# Nanobody variants against Moraxella AO384_1249

Our target is the UPF0102 protein AO384_1249 from Moraxella.

Target sequence: MNRQSKNKTIKRKQGDVFEQLAVDKLKQTGYEIIVTNFTAPFVGEIDIIARQALGQSHHLVQPRFCTVFVEVRSRTSSVYGTALESITSKKQAKIYQTAERFLINYPKYIDDVYRFDVMVFDLADGLIEHEWITNAF

Starting nanobody, numbered sequentially along its chain: EVQLVESGGGLVQPGGSLTLSCAASGFTFFDYVMAWYRQAPGKKRELVAGVWRDGSTLYMDSVKGRFTISRDNAKNSVYLQMNSLRAEDTAVYYCAAILVARGYETYWGQGTLVTVSS

Co-folded model of the target and the binder:
């Protein structure tokens, strides 16, 4: 196994851990997980789709909800600034297009408010730290 | 003010055809995915068909080959050609405009009734 192949395996295993931690954080905060690793073929992928209740207004019969599309990232370097700077315009467009495919196919969520978040994870000295950026893009 | 106005519904016999139209105003039509949904009495609203700005389409399985969605960006309009209609197609049909960007919500029309009956 060459070093490049070993490094790819290590990064993928870390990415799987970070995605699970993101799921766990969403659940701990009260979000419902709708699906993970949603793929629209030939369009794009979204790491986590979740749903948050926005509370019930005294004037509304039904509660309001927000469908949240979450991108999970690892922090690669503080030199590059925030994790938001690591998501290109092209990647953002792919995420928007994939979210459209999801909402069109799953009309239960079509009347929700929509939000796009980023969760950034970093592993330092055996400790995992995270930053959850709501309305990231 | 956003408006989606459906028309073309009515009573039709099984095997017949109808064309539904949706005229849109008050938003940048080109940027939105346009779609038709339907809701039969006692049932949940379901997707019928969608069309993206690039002309790509999506249909529910039960209408493939019978229904055709199209859009005219110059007229800010979307259409649903419904052929070989069945009793099961009876529903209120809704036009929707969908843009999945931060802070946006889906826009809905008021609906047009299609009844397929002998």
């Amino acid at each position: 196994m060459n070093r490049q192949s070993k490094n790819k395996t290590i990064k993928r295993k870390q990415g799987d851990v970070f995605e699970q931690l993101a799921v766990d954080k969403l659940k701990q905060t009260g979000y419902e997980i709708i699906v993970t690793n949603f793929t629209a073929p030939f369009v794009g992928e979204i790491d986590i789709i979740a749903r948050q209740a926005l509370g019930q207004s005294h004037h509304l019969v039904q509660p309001r909800f927000c469908t949240v599309f979450v991108e999970v990232r690892s922090r690669t370097s503080s030199v590059y600034g925030t994790a938001l700077e690591s998501i290109t315009s092209k990647k953002q467009a792919k995420i928007y297009q994939t979210a459209e495919r999801f909402l069109i196919n799953y009309p239960k969520y079509i009347d929700d408010v929509y939000r796009f978040d980023v969760m950034v994870f970093d592993l330092a000295d055996g400790l995992i730290e995270h930053e959850w950026i709501t309305n990231a893009f | 003010e956003v408006q989606l106005v459906e028309s073309g519904g009515g009573l039709v016999q099984p095997g017949g055809s109808l064309t539904l139209s949706c005229a849109a105003s008050g938003f940048t039509f080109f940027d939105y995915v346009m779609a038709w949904y339907r809701q039969a009495p006692g049932k949940k609203r379901e997707l019928v068909a969608g069309v993206w700005r690039d002309g790509s389409t999506l249909y529910m399985d039960s209408v493939k080959g019978r229904f055709t969605i199209s859009r005219d960006n110059a007229k800010n309009s979307v259409y649903l050609q419904m052929n070989s209609l069945r009793a099961e197609d009876t529903a209120v049909y809704y036009c929707a405009a969908i843009l999945v960007a931060r802070g946006y919500e889906t826009y809905w029309g008021q609906g047009t009734l299609v009844t397929v009956s002998s």

Every structure and outcome here comes from computational prediction, and none from an assay.

## Trial 1

We change the binder's Arg102 to Gln and Tyr104 to Arg, and predicted binding is far better than at the start. Arg102 rests against target Asn135 and Phe137 and hydrogen-bonds to the Asn135 backbone, whereas glutamine holds no lasting contact. Either residue at 104 only grazes target Tyr114.

Elsewhere, binder Tyr37 gains a hydrogen bond to the backbone of target Ile104, but the contacts do not clearly explain so large a gain. This variant becomes our baseline, the design we build on.

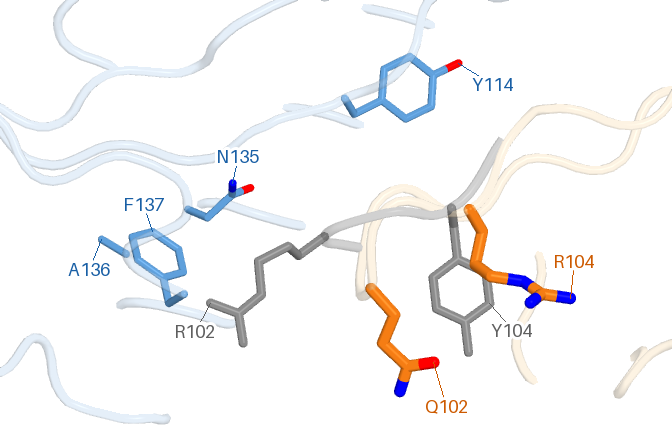
Arg102 to Gln and Tyr104 to Arg, with old side chains gray, new ones orange, and target Tyr114, Asn135 and Phe137 blue. Only one of the repeated predictions is pictured each time, with dashes for its possible hydrogen bonds; only those that persist from model to model count as bonds in the text.

## Trial 2

Consider Ala35 to Tyr with Leu99 to Met, a pair that greatly worsens predicted binding. In the baseline, Ala35 sits against target Ile104, and Leu99 brushes target Tyr114. The variant cannot be placed reliably. Perhaps tyrosine overfills the alanine's space, though we cannot separate the two substitutions.

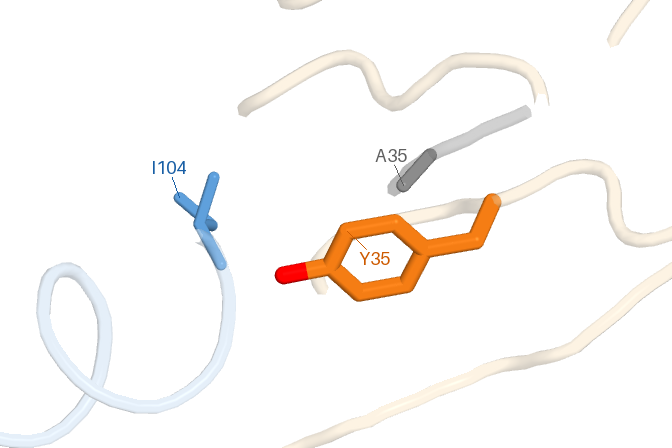
Ala35 to Tyr, beside target Ile104.

## Trial 3

According to the structural model, Trp52 to Leu with Val100 to Ile decreases binding. In the binder's CDR2 loop, leucine cannot make tryptophan's hydrogen bond to target Glu100, and it loses target Arg101. In CDR3, isoleucine gains target Leu103 but gives up Tyr96, Ala99 and Phe116. Either set of losses could be responsible, and the baseline stays.

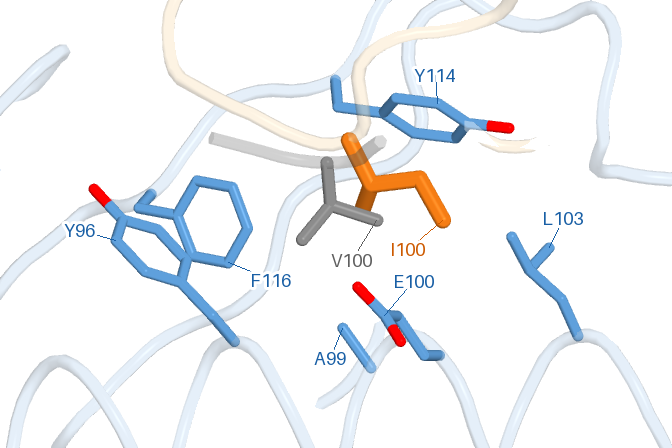
Val100 to Ile, among target Tyr96, Ala99, Leu103 and Phe116.

## Trial 4

The mutant with Leu58 to Phe and Arg104 to Phe is predicted to be strongly affinity-reducing. Both original residues are peripheral: Leu58 skims target Ile104 and Asn105, and Arg104 skims target Tyr114. With no dependable structure for the variant, the contacts leave this result unexplained.

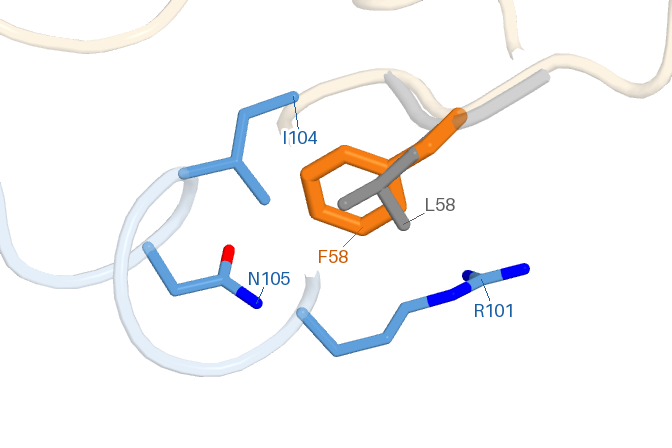
Leu58 to Phe, laid onto the baseline pose near target Ile104 and Asn105.

## Trial 5

Against the baseline, Trp52 to Ile with Arg104 to Tyr gives better predicted binding. Isoleucine drops the hydrogen bond to target Glu100 but still lies against target Arg101 and Ile104, so nonpolar contact may suffice here. The restored Tyr104 has no stable partner.

The binder also shifts: its Tyr37 now hydrogen-bonds to target Asp111 instead of the Ile104 backbone, and its Arg53 reaches target Gln97. The gain may lie in this repositioning. We carry both substitutions forward.

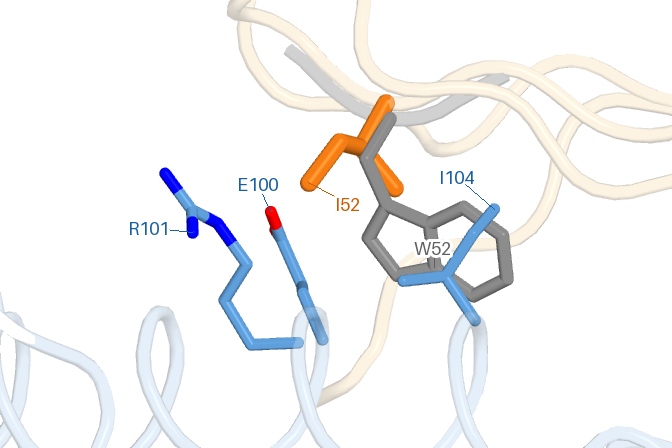
Trp52 to Ile near target Glu100, Arg101 and Ile104, with the old binder laid onto the new pose.

## Trial 6

Now take Arg53 to Asn with Ala101 to Phe, which we expect from the model to weaken binding greatly. Arg53 touches target Gln97 and forms a salt bridge with target Glu100, while Ala101 meets target Tyr96. The variant's placement is uncertain, but neutral asparagine cannot keep that bridge, and phenylalanine may crowd the helix.

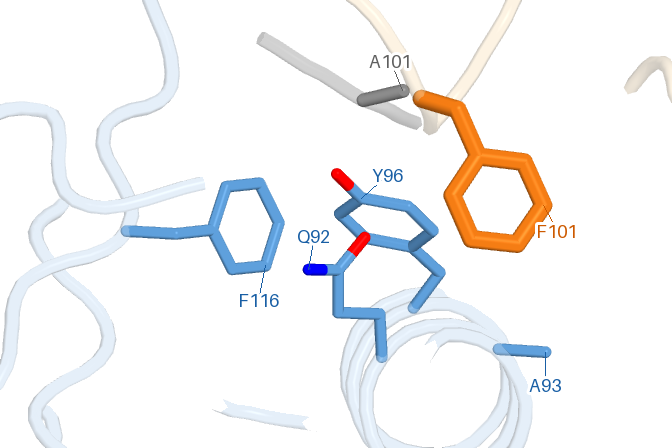
Ala101 to Phe, laid onto the baseline pose near target Tyr96 and Phe116.

## Trial 7

In the model, Ile52 to Ala with Thr57 to Asn sharply decreases binding. The binder adopts a different pose. Its position 52 leaves target Arg101 and Ile104 for Val17 and Gln20, and position 57 goes from grazing target Ile104 to grazing Lys13, Gln14 and Val17. Alanine may be too small to anchor CDR2 at the original site.

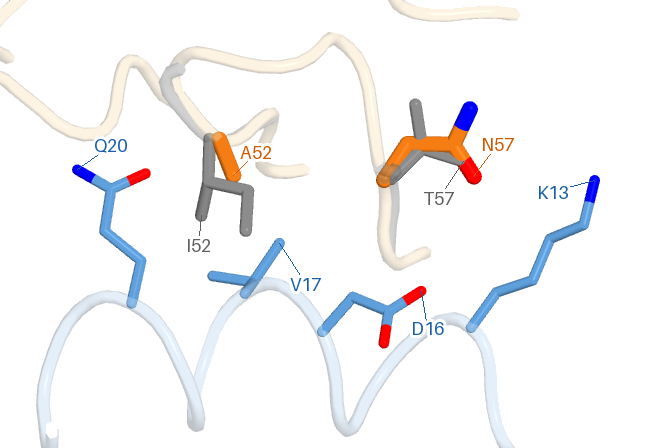
Ile52 to Ala and Thr57 to Asn near target Lys13, Val17 and Gln20, with the old binder laid onto the new pose.

## Trial 8

Ser56 to Arg with Gln102 to Arg is classed as a large loss of predicted affinity. Ser56 lies just within reach of target Arg101 and Ile104, and in this baseline Gln102 leans on target Asn135 and Phe137. No trustworthy pose emerges, so repulsion between binder Arg56 and target Arg101 is only a possibility.

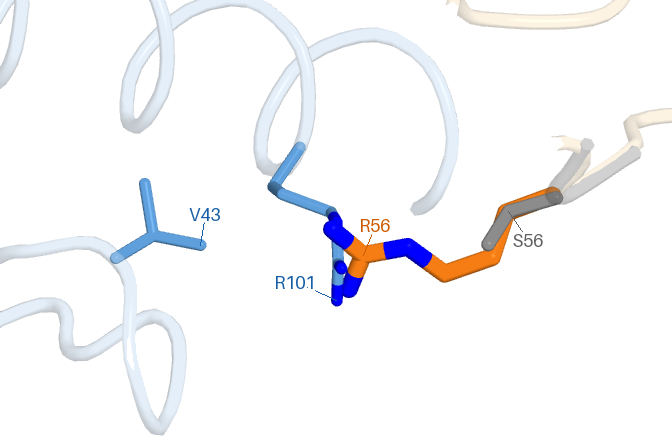
Ser56 to Arg, laid onto the baseline pose near target Val43 and Arg101.

## Trial 9

We compare Leu99 to Tyr plus Val100 to His with the baseline, and computed binding is far worse. Leu99 hardly meets the target, but Val100 nestles among target Ala99, Glu100, Leu103 and Tyr114, between a helix and a strand. A larger, polar histidine probably suits this mostly nonpolar spot poorly, although the new contacts cannot be established.

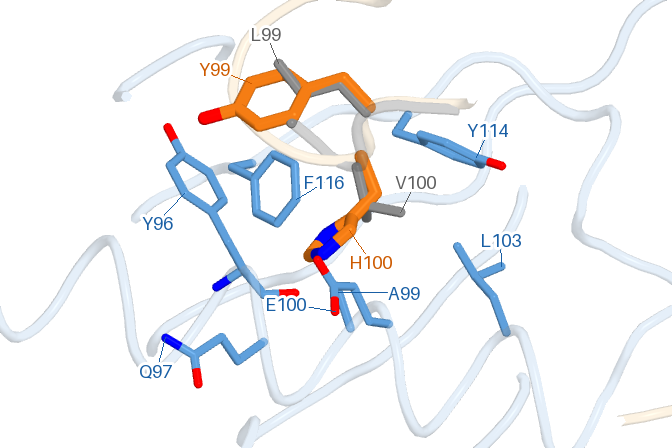
Leu99 to Tyr and Val100 to His, laid onto the baseline pose near target Ala99, Leu103 and Tyr114.

## Trial 10

Consider Gln102 to Lys with Thr106 to Lys, which improves predicted binding. Lys102 keeps target Phe137 and lets go of Asn135. Where Thr106 has no consistent partner, Lys106 forms a salt bridge with target Asp111.

That charge pairing is a plausible reason, though it is not tested alone. Binder Ile52 also gains target Glu100, and binder Tyr104 gains target Val113. Both lysines enter the baseline.

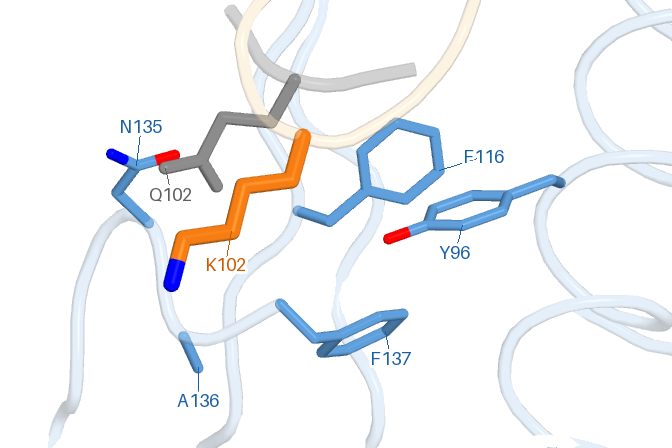
Gln102 to Lys, near target Asn135 and Phe137.

## Trial 11

The structural model says that Ile52 to Trp with Tyr104 to Trp greatly decreases binding. Trp52 retains target Glu100 and Ile104 but loses Arg101. Trp104 retains target Val113 and Tyr114, adding a hydrogen bond to the latter's backbone.

Meanwhile, binder Arg53 loses target Gln97, and binder Val100 loses target Ala99 and Leu103. The bulkier rings may disturb the fit along the helix by more than new hydrogen bonds can repay.

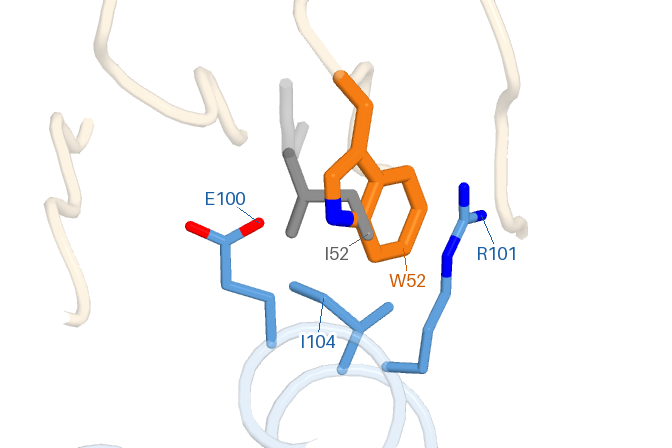
Ile52 to Trp, beside target Glu100, Arg101 and Ile104.

## Trial 12

For Ile52 to Asp with Ile98 to Thr, the prediction is a steep fall in affinity. Ile52 covers target Glu100, Arg101 and Ile104, and Ile98 contacts target Tyr114. The variant finds no convincing position. Both substitutions remove nonpolar surface, and aspartate could also repel target Glu100.

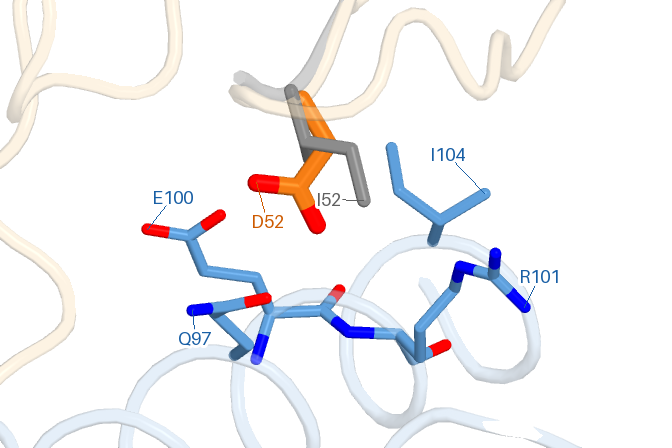
Ile52 to Asp, laid onto the baseline pose near target Glu100, Arg101 and Ile104.

## Trial 13

Relative to the baseline, Arg53 to His with Ala101 to Trp is modelled to bind far worse. Histidine, shorter and mostly neutral, loses target Gln97 and the salt bridge to Glu100. Tryptophan meets target Tyr96 just as alanine does. The missing bridge is a likely contributor, but bulk at 101 may matter too.

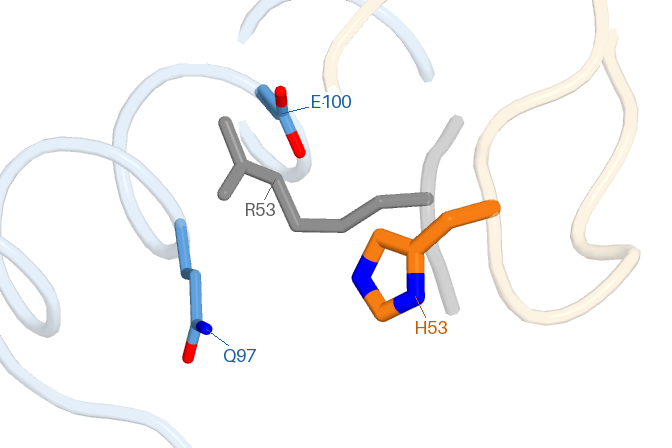
Arg53 to His, beside target Gln97 and Glu100.

## Trial 14

Take Ala101 to Leu with Tyr104 to Ser, which worsens predicted binding. Leucine maintains alanine's contact with target Tyr96. Tyrosine lies across target Val113 and Tyr114, whereas serine scarcely reaches Tyr114. In this pose, the strand may reward a broad side chain, though leucine could share the blame.

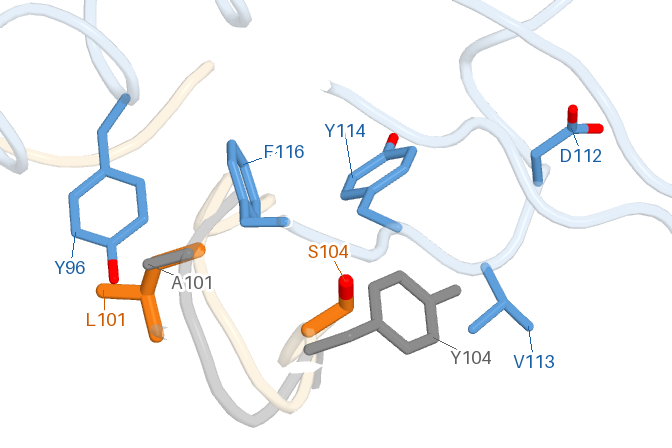
Ala101 to Leu and Tyr104 to Ser, near target Tyr96, Val113 and Tyr114.

## Trial 15

According to the model, Arg53 to Leu with Ala101 to Ile decreases binding severely, leaving the pose unresolved. Leucine has no charge to offer target Glu100, and branched isoleucine may fit against target Tyr96 less easily than alanine does.

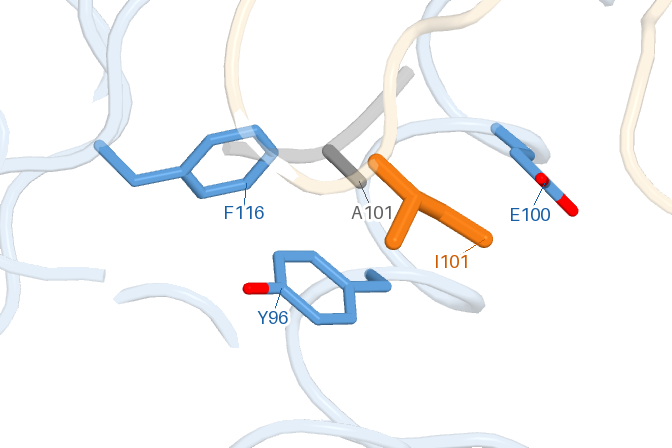
Ala101 to Ile, laid onto the baseline pose near target Tyr96, Glu100 and Phe116.

## Trial 16

The mutant with Ile98 to Trp and Val100 to Tyr is computed to be strongly affinity-reducing. Both original side chains touch target Tyr114, and Val100 also fits against target Ala99, Glu100 and Leu103. We have no reliable new pose, but two large rings may well exceed the space available.

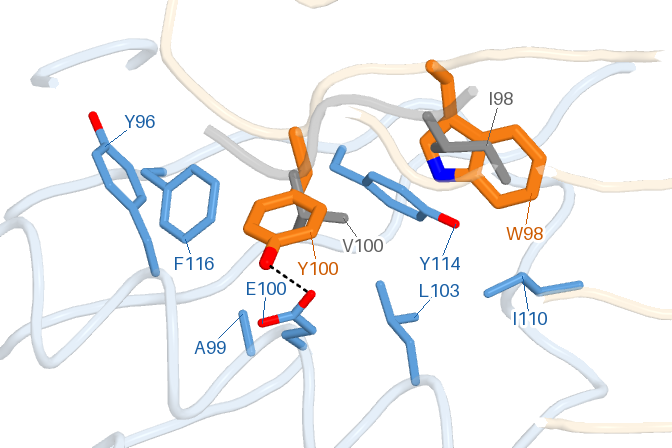
Ile98 to Trp and Val100 to Tyr, laid onto the baseline pose near target Ala99, Leu103 and Tyr114.

## What this target wants

The best design comes from trial 10, with a confidently modelled interface and far better predicted binding than the start. Its net substitutions are Trp52 to Ile, Arg102 to Lys and Thr106 to Lys.

Final nanobody: EVQLVESGGGLVQPGGSLTLSCAASGFTFFDYVMAWYRQAPGKKRELVAGVIRDGSTLYMDSVKGRFTISRDNAKNSVYLQMNSLRAEDTAVYYCAAILVAKGYEKYWGQGTLVTVSS

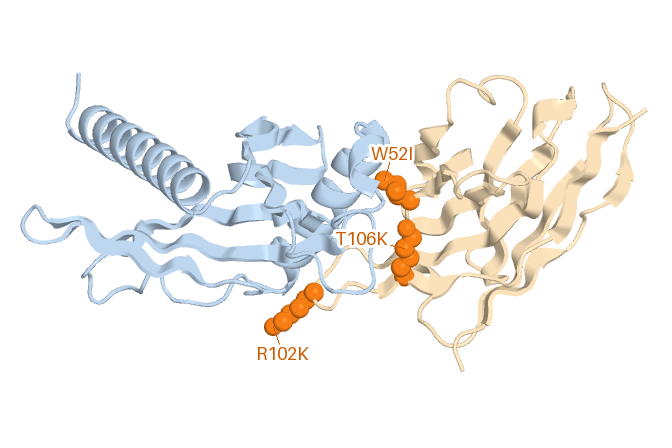
The final complex, with the target pale blue, the binder pale orange and side chains that differ from the start as orange spheres.

Because substitutions come in pairs, preferences at single positions remain inferences. The predictions favor compact nonpolar side chains at the center: binder Ile52 against target Ile104, Val100 between target Leu103 and Tyr114, Ile98 on target Tyr114, and Ala101 on target Tyr96.

Around them, they favor complementary charges, with binder Arg53, Asp54 and Lys106 facing target Glu100, Arg101 and Asp111, respectively. Binder Tyr37 also hydrogen-bonds to that aspartate, Tyr104 covers the target strand, and Lys102 reaches target Phe137.

On the binder, the predictions argue against large rings at 98, 100 or 101, a tiny or acidic residue at 52, and giving up the positive charge at 53.